The target is General transcription factor II-I repeat domain-containing protein 2A-like, from Hydra vulgaris.

Target sequence, possibly a single domain of the protein: MYNVNRHYTTKHAATYDKFKDQFRVDKVELLKKNFIGQQSIMKSKVISSYSATKISFLIAESIAKSGQPFSSGDLIKNSIKQFCNEVCPEKIQFAEDLSLSHQTIARRVKDLSKNIELALKEKLCKCEAYSLALDESTDRSDTAQLAIFIRFITSNFEIIEELLDFRHMKGTTKGEDILSEVKKTMIKFDLPETKLSGVTTDGAYSMKGKNIGFVALFKKSINHNILSYHCIIHQEQLCA

Starting minibinder sequence: SRRRRIFRIALDILKSSVEKILKDDDDDDDDDDDDSAAPNVRNSLIALVLFFGDDDDDIEEVLELLRRLR

In silico complex, binder last:
């Protein structure tokens, strides 16, 4: 999962905080339990290993959210070692034991992403109606990206907002290309078209065109009426 | 804000429709009702909260109406 650092990211900061709260709490508690159970033999090493694992997940999450390369882990480890040498030398062995290699960061990001996806799929089992919101942007490699957000109501009358998927666009970003990616995401998450209430889009040209824009194509592909809303994001109108 | 004004106007209209439906629902159950107004009002409340529900108190107000129509 990539860091979404746009206007929607600012408006969805609370949604990212919810993801953090749902992330890995159960796994962390299991790791704590396992380490405490071996306390009498390896107590300081077990505690340090647990903390090092927890920190590797926190740093990997930060790297992914900021869009930094996974090799940034080496720089971060060296910075932690420098801090420990100057401020808390008794902690230097903890800093040495941190695994923040490119491979470790990649594994942590993959685990975090998989857990988020599985948790969202579980919540979606209770979905009674949903809407989608789309945000098109460009990443650091000048590649177009499509962020797809979902807002849904459950059978228990709860409203849930989540980042549903993040897609890298191949080639052009015409309306039909955006439609194809949205449909792939709907299939990936088993979202029934019959429960779709509508879609919110930014004002990009590829979204708007009467016959060839994404919204027009999406409405034609759905067998019932859906609402559409163009979110015009200007400084004056949105102060969330 | 403009969004909240849209929400409040639409909700006031829908509240009136909800009260009418709840008052008219004194008759015996009839399974063969194909064009009841209640599903349209329910769907409109759902759309309202999904597209314009920004404030938690406003959202809960719509959710309460949905529970009454269940």
């Amino acid at each position: 999962m990539y860091n979404v650092n746009r206007h929607y990211t600012t408006k969805h900061a609370a949604t990212y905080d919810k993801f953090k709260d749902q992330f890995r709490v159960d796994k962390v508690e299991l790791l704590k339990k396992n380490f405490i159970g071996q306390q009498s033999i390896m107590k300081s090493k077990v505690i340090s290993s647990y903390s090092a694992t927890k920190i590797s997940f926190l740093i990997a999450e930060s790297i992914a959210k900021s869009g930094q390369p996974f090799s940034s882990g080496d720089l971060i480890k060296n910075s932690i070692k420098q801090f420990c040498n100057e401020v808390c030398p008794e902690k230097i062995q903890f800093a040495e034991d941190l695994s923040l290699s490119h491979q470790t960061i990649a594994r942590r990001v993959k685990d975090l992403s998989k857990n988020i996806e599985l948790a969202l799929k579980e919540k979606l089992c209770k979905c009674e109606a949903y809407s989608l919101a789309l945000d098109e942007s460009t990443d650091r490699s000048d590649t177009a990206q499509l962020a797809i957000f979902i807002r849904f109501i459950t059978s228990n009358f709860e409203i849930i907002e989540e980042l549903l998927d993040f897609r890298h666009m191949k080639g052009t970003t015409k309306g039909e290309d955006i439609l194809s990616e949205v449909k792939k995401t709907m299939i990936k998450f088993d979202l029934p078209e019959t429960k779709l209430s509508g879609v919110t889009t930014d004002g990009a040209y590829s979204m708007k065109g009467k016959n060839i824009g994404f919204v027009a194509l999406f409405k034609k592909s759905i067998n019932h009426n859906i609402l559409s809303y163009h979110c015009i994001i200007h400084q004056e109108q949105l102060c969330a | 804000s403009r969004r909240r004004r849209i929400f409040r106007i639409a909700l006031d209209i829908l509240k009136s429709s909800v009260e009418k439906i709840l008052k008219d629902d004194d008759d015996d159950d009839d399974d063969d009702d194909d064009d009841s107004a209640a599903p349209n009002v329910r769907n409109s409340l759902i759309a309202l909260v999904l597209f314009f529900g920004d404030d938690d108190d406003d959202i809960e107000e719509v959710l309460e109406l949905l529970r009454r129509l269940r």

All structures and outcomes described here are computed predictions, and none has been confirmed by experiment.

The first mutant, R3K, is classified as neutral in predicted affinity. In helix 1 of the binder, Arg3 only grazes target Tyr229, and lysine makes no consistent contact. The substitution keeps the positive charge and has little contact to lose, so it plausibly changes little. The starting design remains the running best.

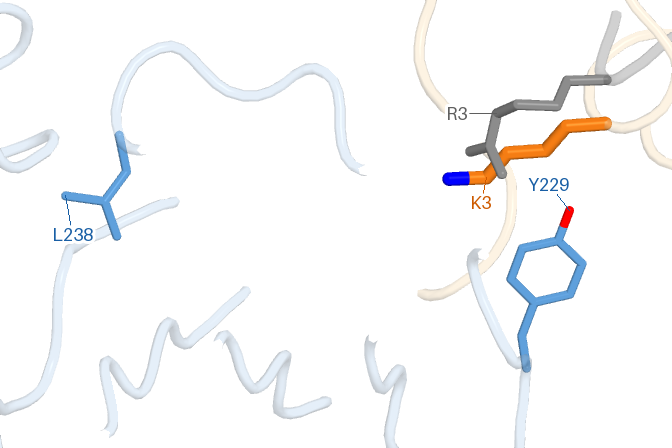
R3K is shown with the old side chain in gray, the new one in orange, and target Tyr229 and Leu238 in blue. Here and below, any dashes link polar atoms that lie close in one sampled model; the description keeps to bonds found in a majority of the models.

The L63V variant is predicted to bind about as strongly as the running best. Leucine and valine at this helix 3 position both rest against target Phe157, suggesting that the shorter aliphatic side chain suffices for that contact. The substitution is not kept.

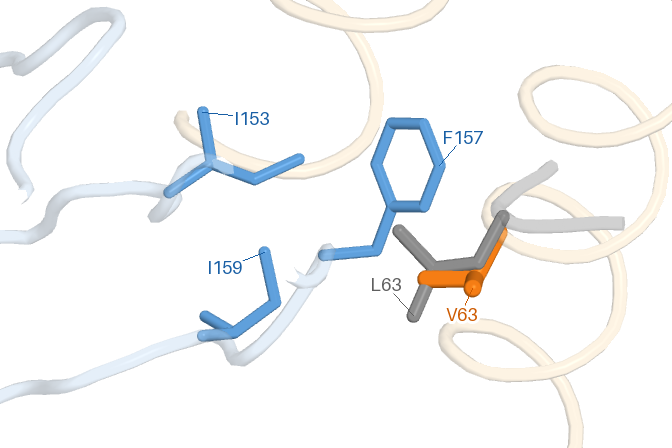
L63V is shown with target Ile153, Phe157 and Ile159.

The I46V variant shows essentially unchanged binding in the prediction. Binder Ile46, in helix 2, lies at the fringe of target Ala129, Ile153 and Ser197, and valine brushes the same residues. The missing methyl group appears to contribute little, and isoleucine stays.

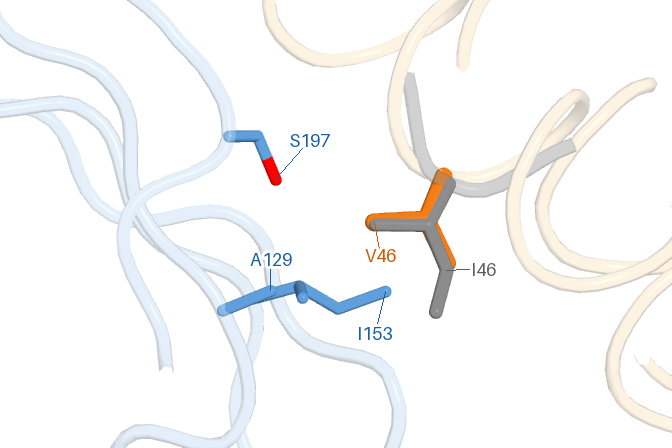
I46V is shown with target Ala129, Ile153 and Ser197.

Adding L63F to the binder is expected to make binding tighter. Whereas leucine reaches only target Phe157, phenylalanine also meets Ile153 and Ile159, and its broad ring probably covers this hydrophobic patch more fully. In helix 2, binder Val49 and Leu50 both gain contact with target Ile153, and Leu50 also reaches target Ser131, although it loses a backbone hydrogen bond to target Arg151. This mutant becomes the running best.

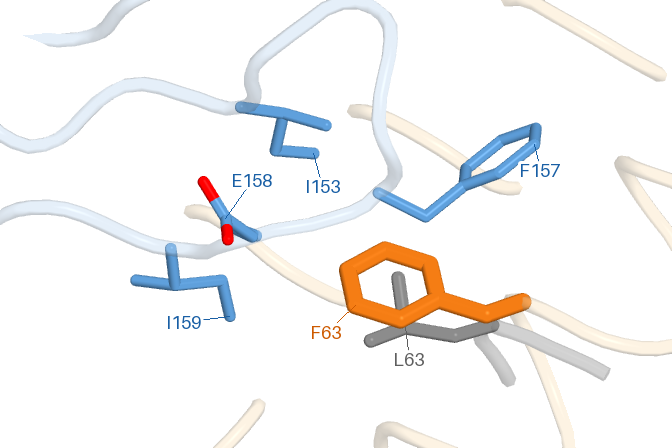
L63F is shown with target Ile153, Phe157, Glu158 and Ile159.

Once R3D/L50G/F51M/L66V is made, the predicted interaction is severely undermined, and the binder can no longer be placed reliably. In the running best, binder Leu50 and Phe51 lie broadly across the target's strands, while Leu66 touches target Phe157 and Arg3 skims target Tyr229. Loss of hydrophobic packing is a likely cause, but this mutant alone cannot assign it to any one substitution. None is carried forward.

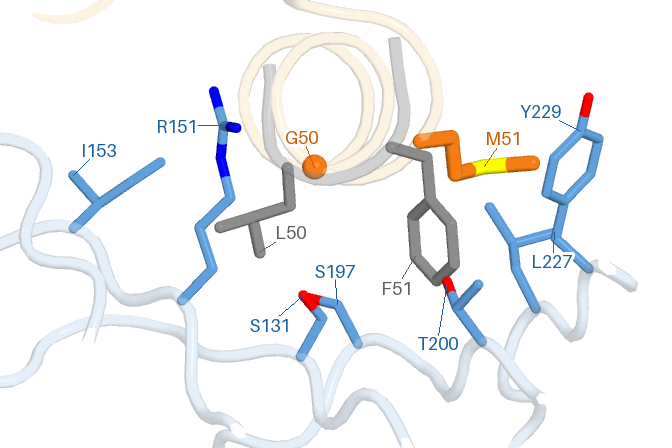
L50G and F51M are laid onto the earlier pose, near target Ser131, Arg151, Ile153, Leu227 and Tyr229.

The single mutant L50G is classified as strongly reducing predicted affinity. Binder Leu50 sits against target Ala129, Tyr130 and Ser131 on one strand and Arg151, Phe152 and Ile153 on another; with glycine, no dependable binding mode emerges. Glycine removes the side chain spanning these strands and may also loosen helix 2. This substitution is enough to produce a loss like the preceding one, and it is rejected.

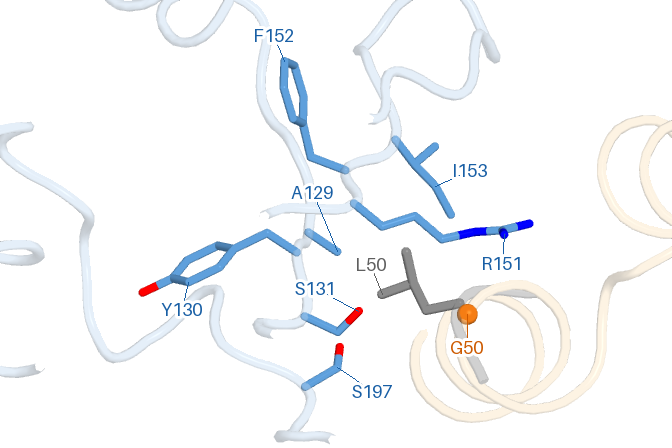
L50G is laid onto the earlier pose, near target Ala129, Tyr130, Ser131, Arg151, Phe152 and Ile153.

The F63M variant is predicted to bind less strongly. Methionine still reaches target Ile153, Phe157 and Ile159, but a flexible chain probably fills the patch less well than a rigid ring. Binder Val49 loses target Ile153 and binder Ile59 loses target Ile159, though the backbone hydrogen bond from binder Leu50 to target Arg151 returns. Phenylalanine is retained.

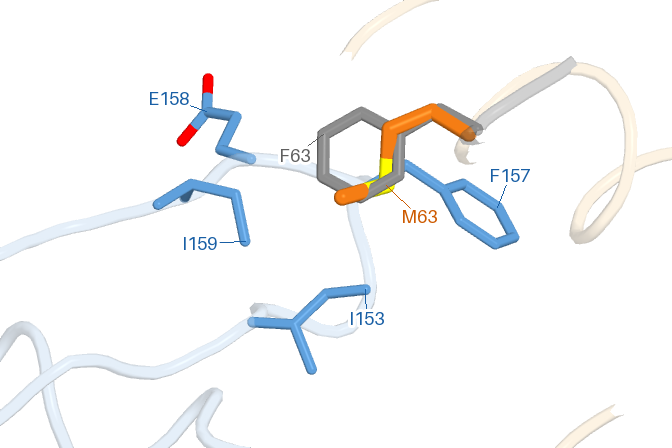
F63M is shown with target Ile153, Phe157, Glu158 and Ile159.

The L66W variant shows much poorer computed binding. Binder Leu66, in helix 3, leans on target Phe157, whereas the tryptophan mutant has no well-defined position on the target. The indole may be too bulky for the space beside that ring, although there are no reliable contacts to confirm this. Leucine stays.

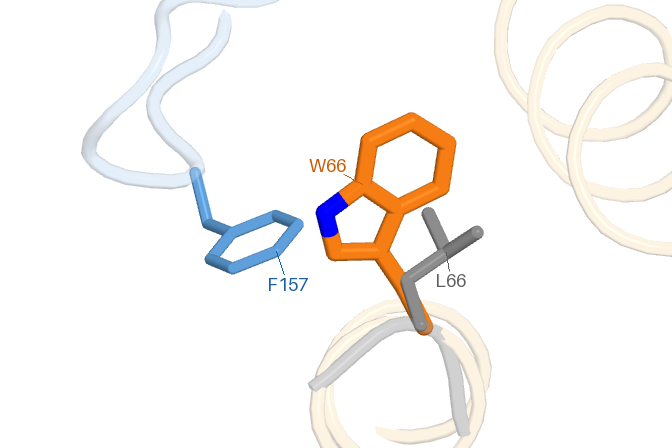
L66W is laid onto the earlier pose beside target Phe157.

Introducing F63S is expected to make binding far weaker. The ring that covers target Ile153, Phe157 and Ile159 gives way to a small polar side chain, and the arrangement of the complex becomes uncertain. Together with the leucine, valine and methionine results, this suggests that the site needs a hydrophobic residue and prefers an aromatic one. The running best is unchanged.

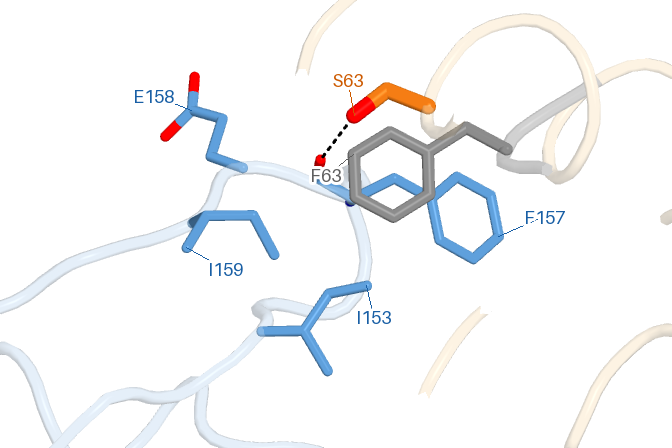
F63S is shown with target Ile153, Phe157, Glu158 and Ile159.

Once F51V is made, the modelled interaction is greatly strengthened. Binder Phe51, in helix 2, contacts target Ser131, Ser197, Gly198, Val199, Leu227 and Tyr229, of which valine keeps only Gly198 and Leu227. However, binder Arg3 and Ile6 now settle against target Tyr229, and binder Ala47 against target Leu227. The smaller side chain may let helices 1 and 2 seat more closely, outweighing the loss of binder Val49's contacts with target Ile153 and Ile159 and of binder Leu50's packing against target Ser131. F51V joins L63F in the running best.

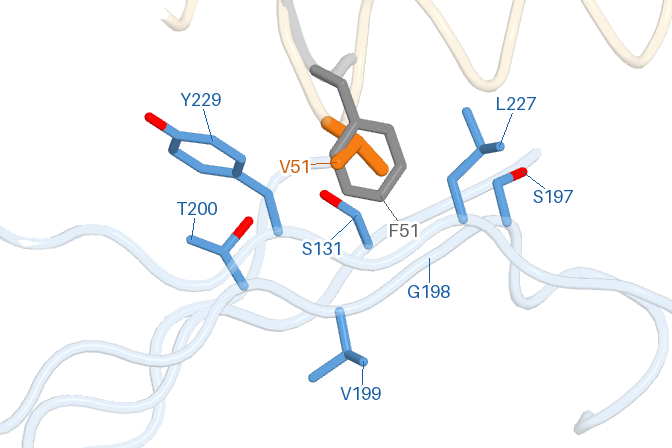
F51V is shown with target Ser131, Ser197, Gly198, Val199, Leu227 and Tyr229.

The mutant A47G is classified as neutral in predicted affinity. Binder Ala47, in helix 2, rests on target Leu227, while glycine only brushes that residue and target Ser197. The methyl contact seems dispensable, but removing it brings no clear benefit, and alanine is kept.

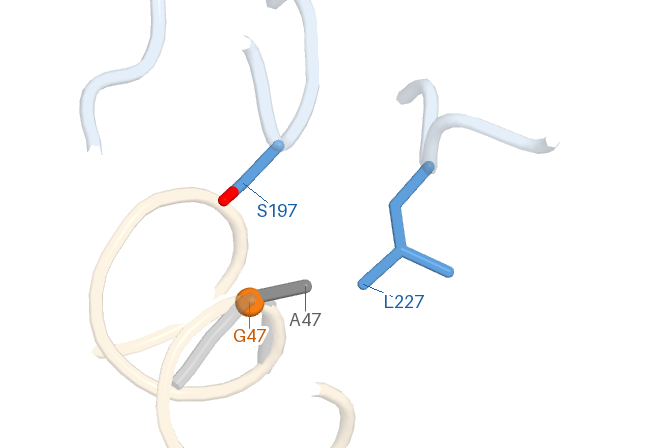
A47G is shown with target Ser197 and Leu227.

The R3K/R42M/N43R/I59R variant is predicted to bind more strongly. In helix 3, binder Arg59 preserves isoleucine's contact with target Ile159 and adds a salt bridge to target Glu161, despite lying near the like charge of target Arg151. Binder Asp54 gains a salt bridge to that arginine, while binder Phe63 loses target Ile153. Binder Lys3 stays against target Tyr229 but lacks its predecessor's hydrogen bond to target Thr200, and positions 42 and 43 in helix 2 make no lasting contact before or after. The new charge pairs are a plausible explanation, although no mutant isolates I59R. All four substitutions enter the running best.

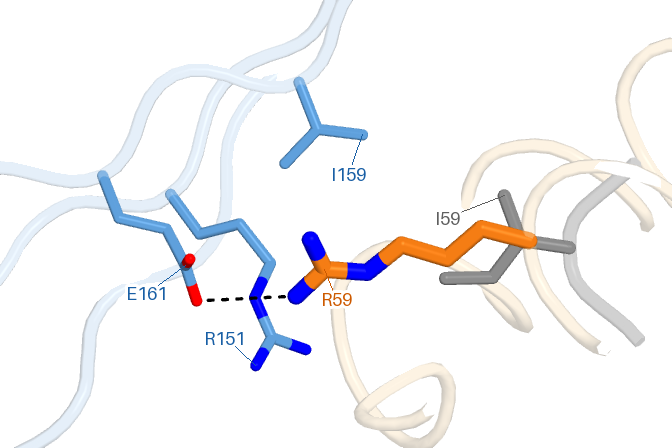
I59R is shown with target Arg151, Ile159 and Glu161.

The R2E variant shows about the same predicted binding. Arginine and glutamate at this helix 1 position both make only glancing contact with target Tyr229, which may explain why reversing the charge matters so little. The substitution is not adopted.

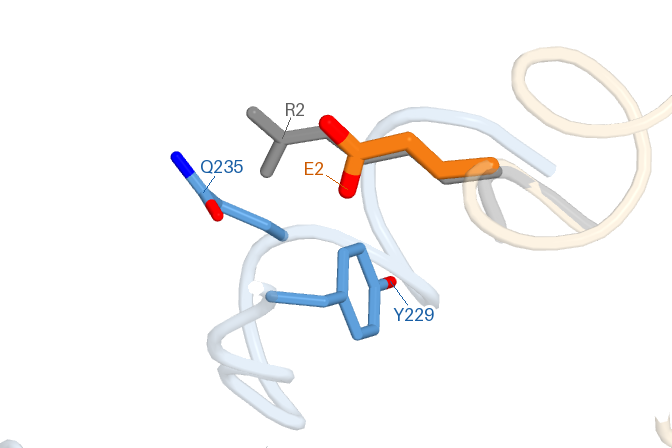
R2E is shown near target Tyr229 and Gln235, with the old binder laid onto the new pose.

Adding G53M is expected to make binding much weaker. Binder Gly53, in the loop after helix 2, forms a backbone hydrogen bond with target Arg151, and the methionine mutant cannot be positioned with confidence. The loop may require a backbone conformation that favors glycine, or may lack room for a side chain. Glycine is retained.

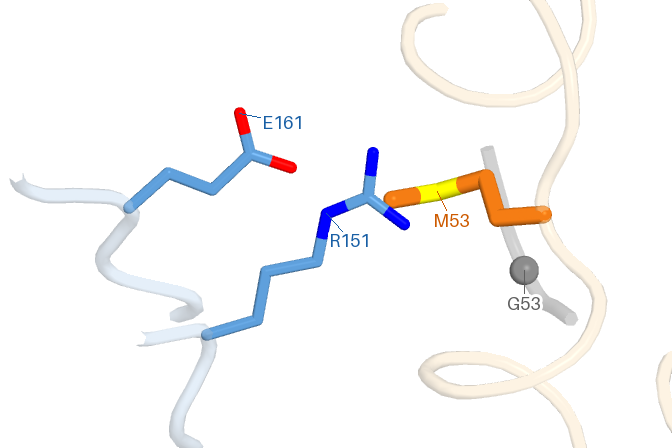
G53M is shown with target Arg151 and Glu161.

Once K3V/I6N/V51W/R67E is made, the computed interaction is severely undermined, and the binder shifts on the target. Binder positions 3 and 6 both leave target Tyr229, Trp51 meets target Thr200 instead of Gly198 and Leu227, and Glu67 keeps the contact with target Phe157. Binder Ile13 and Leu14 now reach target Leu238, but binder Val49 and Leu50 lose their backbone hydrogen bonds to target Arg151 and Ser131, respectively. Excess bulk at position 51 would fit the F51V result, though the other substitutions could also be responsible. The mutant is discarded.

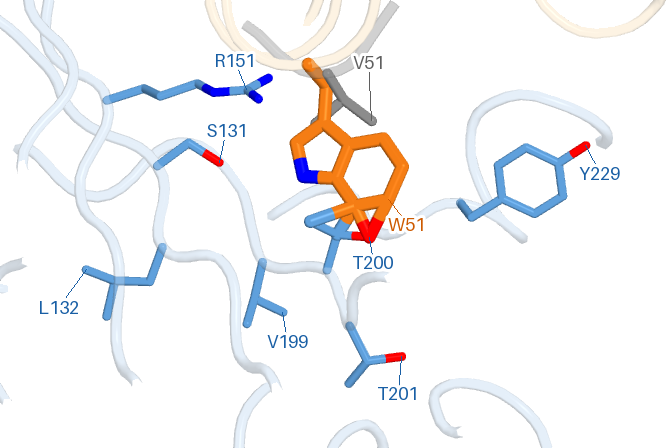
V51W is shown near target Ser131, Arg151, Thr200 and Tyr229, with the old binder laid onto the new pose.

The mutant A47G, made on the current running best, is classified as neutral in predicted affinity. As before, alanine's packing against target Leu227 gives way to slight contact with target Ser197 and Leu227, supporting a minor role for this methyl group. The substitution is not kept.

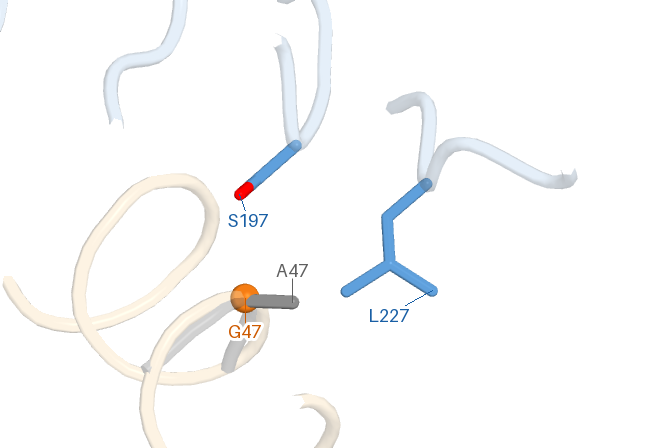
A47G is shown beside target Ser197 and Leu227.

The best design overall carries R3K/R42M/N43R/F51V/I59R/L63F. Its interface is modelled with confidence, and it is predicted to bind far better than the starting design.

Final sequence: SRKRRIFRIALDILKSSVEKILKDDDDDDDDDDDDSAAPNVMRSLIALVLVFGDDDDDREEVFELLRRLR

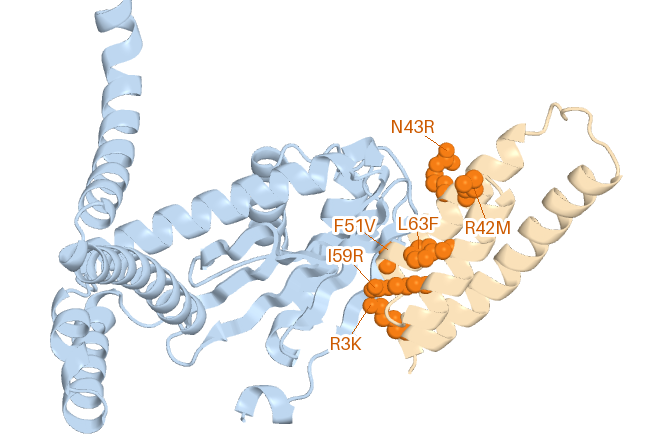
The final complex is shown with the target in pale blue, the binder in pale orange, and side chains that differ from the start as orange spheres.

The predictions favor a binder that lays helix 2 closely across the target's strands. Binder Leu50 is central, packing against target Ala129, Tyr130 and Arg151 to Ile153. Backbone hydrogen bonds tie binder Val49, Leu50 and Gly53 to target Arg151, and Leu50 also to target Ser131. At binder position 51, a compact valine against target Gly198 and Leu227 is preferred to phenylalanine, even though it touches less of the target, apparently because it lets binder positions 3 and 6 settle on target Tyr229.

In helix 3, the predictions favor phenylalanine at position 63, against target Phe157 and Ile159, with binder Leu66, Arg67 and the terminal Arg70 also gathered around Phe157. Salt bridges from binder Arg59 to target Glu161 and from binder Asp54 to target Arg151 may add to this, although the evidence comes from a combined mutant. Binder positions 2, 46 and 47 tolerate the substitutions tried, as position 3 tolerates lysine. The changes to avoid are glycine at position 50, methionine in place of Gly53, tryptophan at 66, serine or, less severely, methionine in place of Phe63, and probably any large aromatic side chain at 51.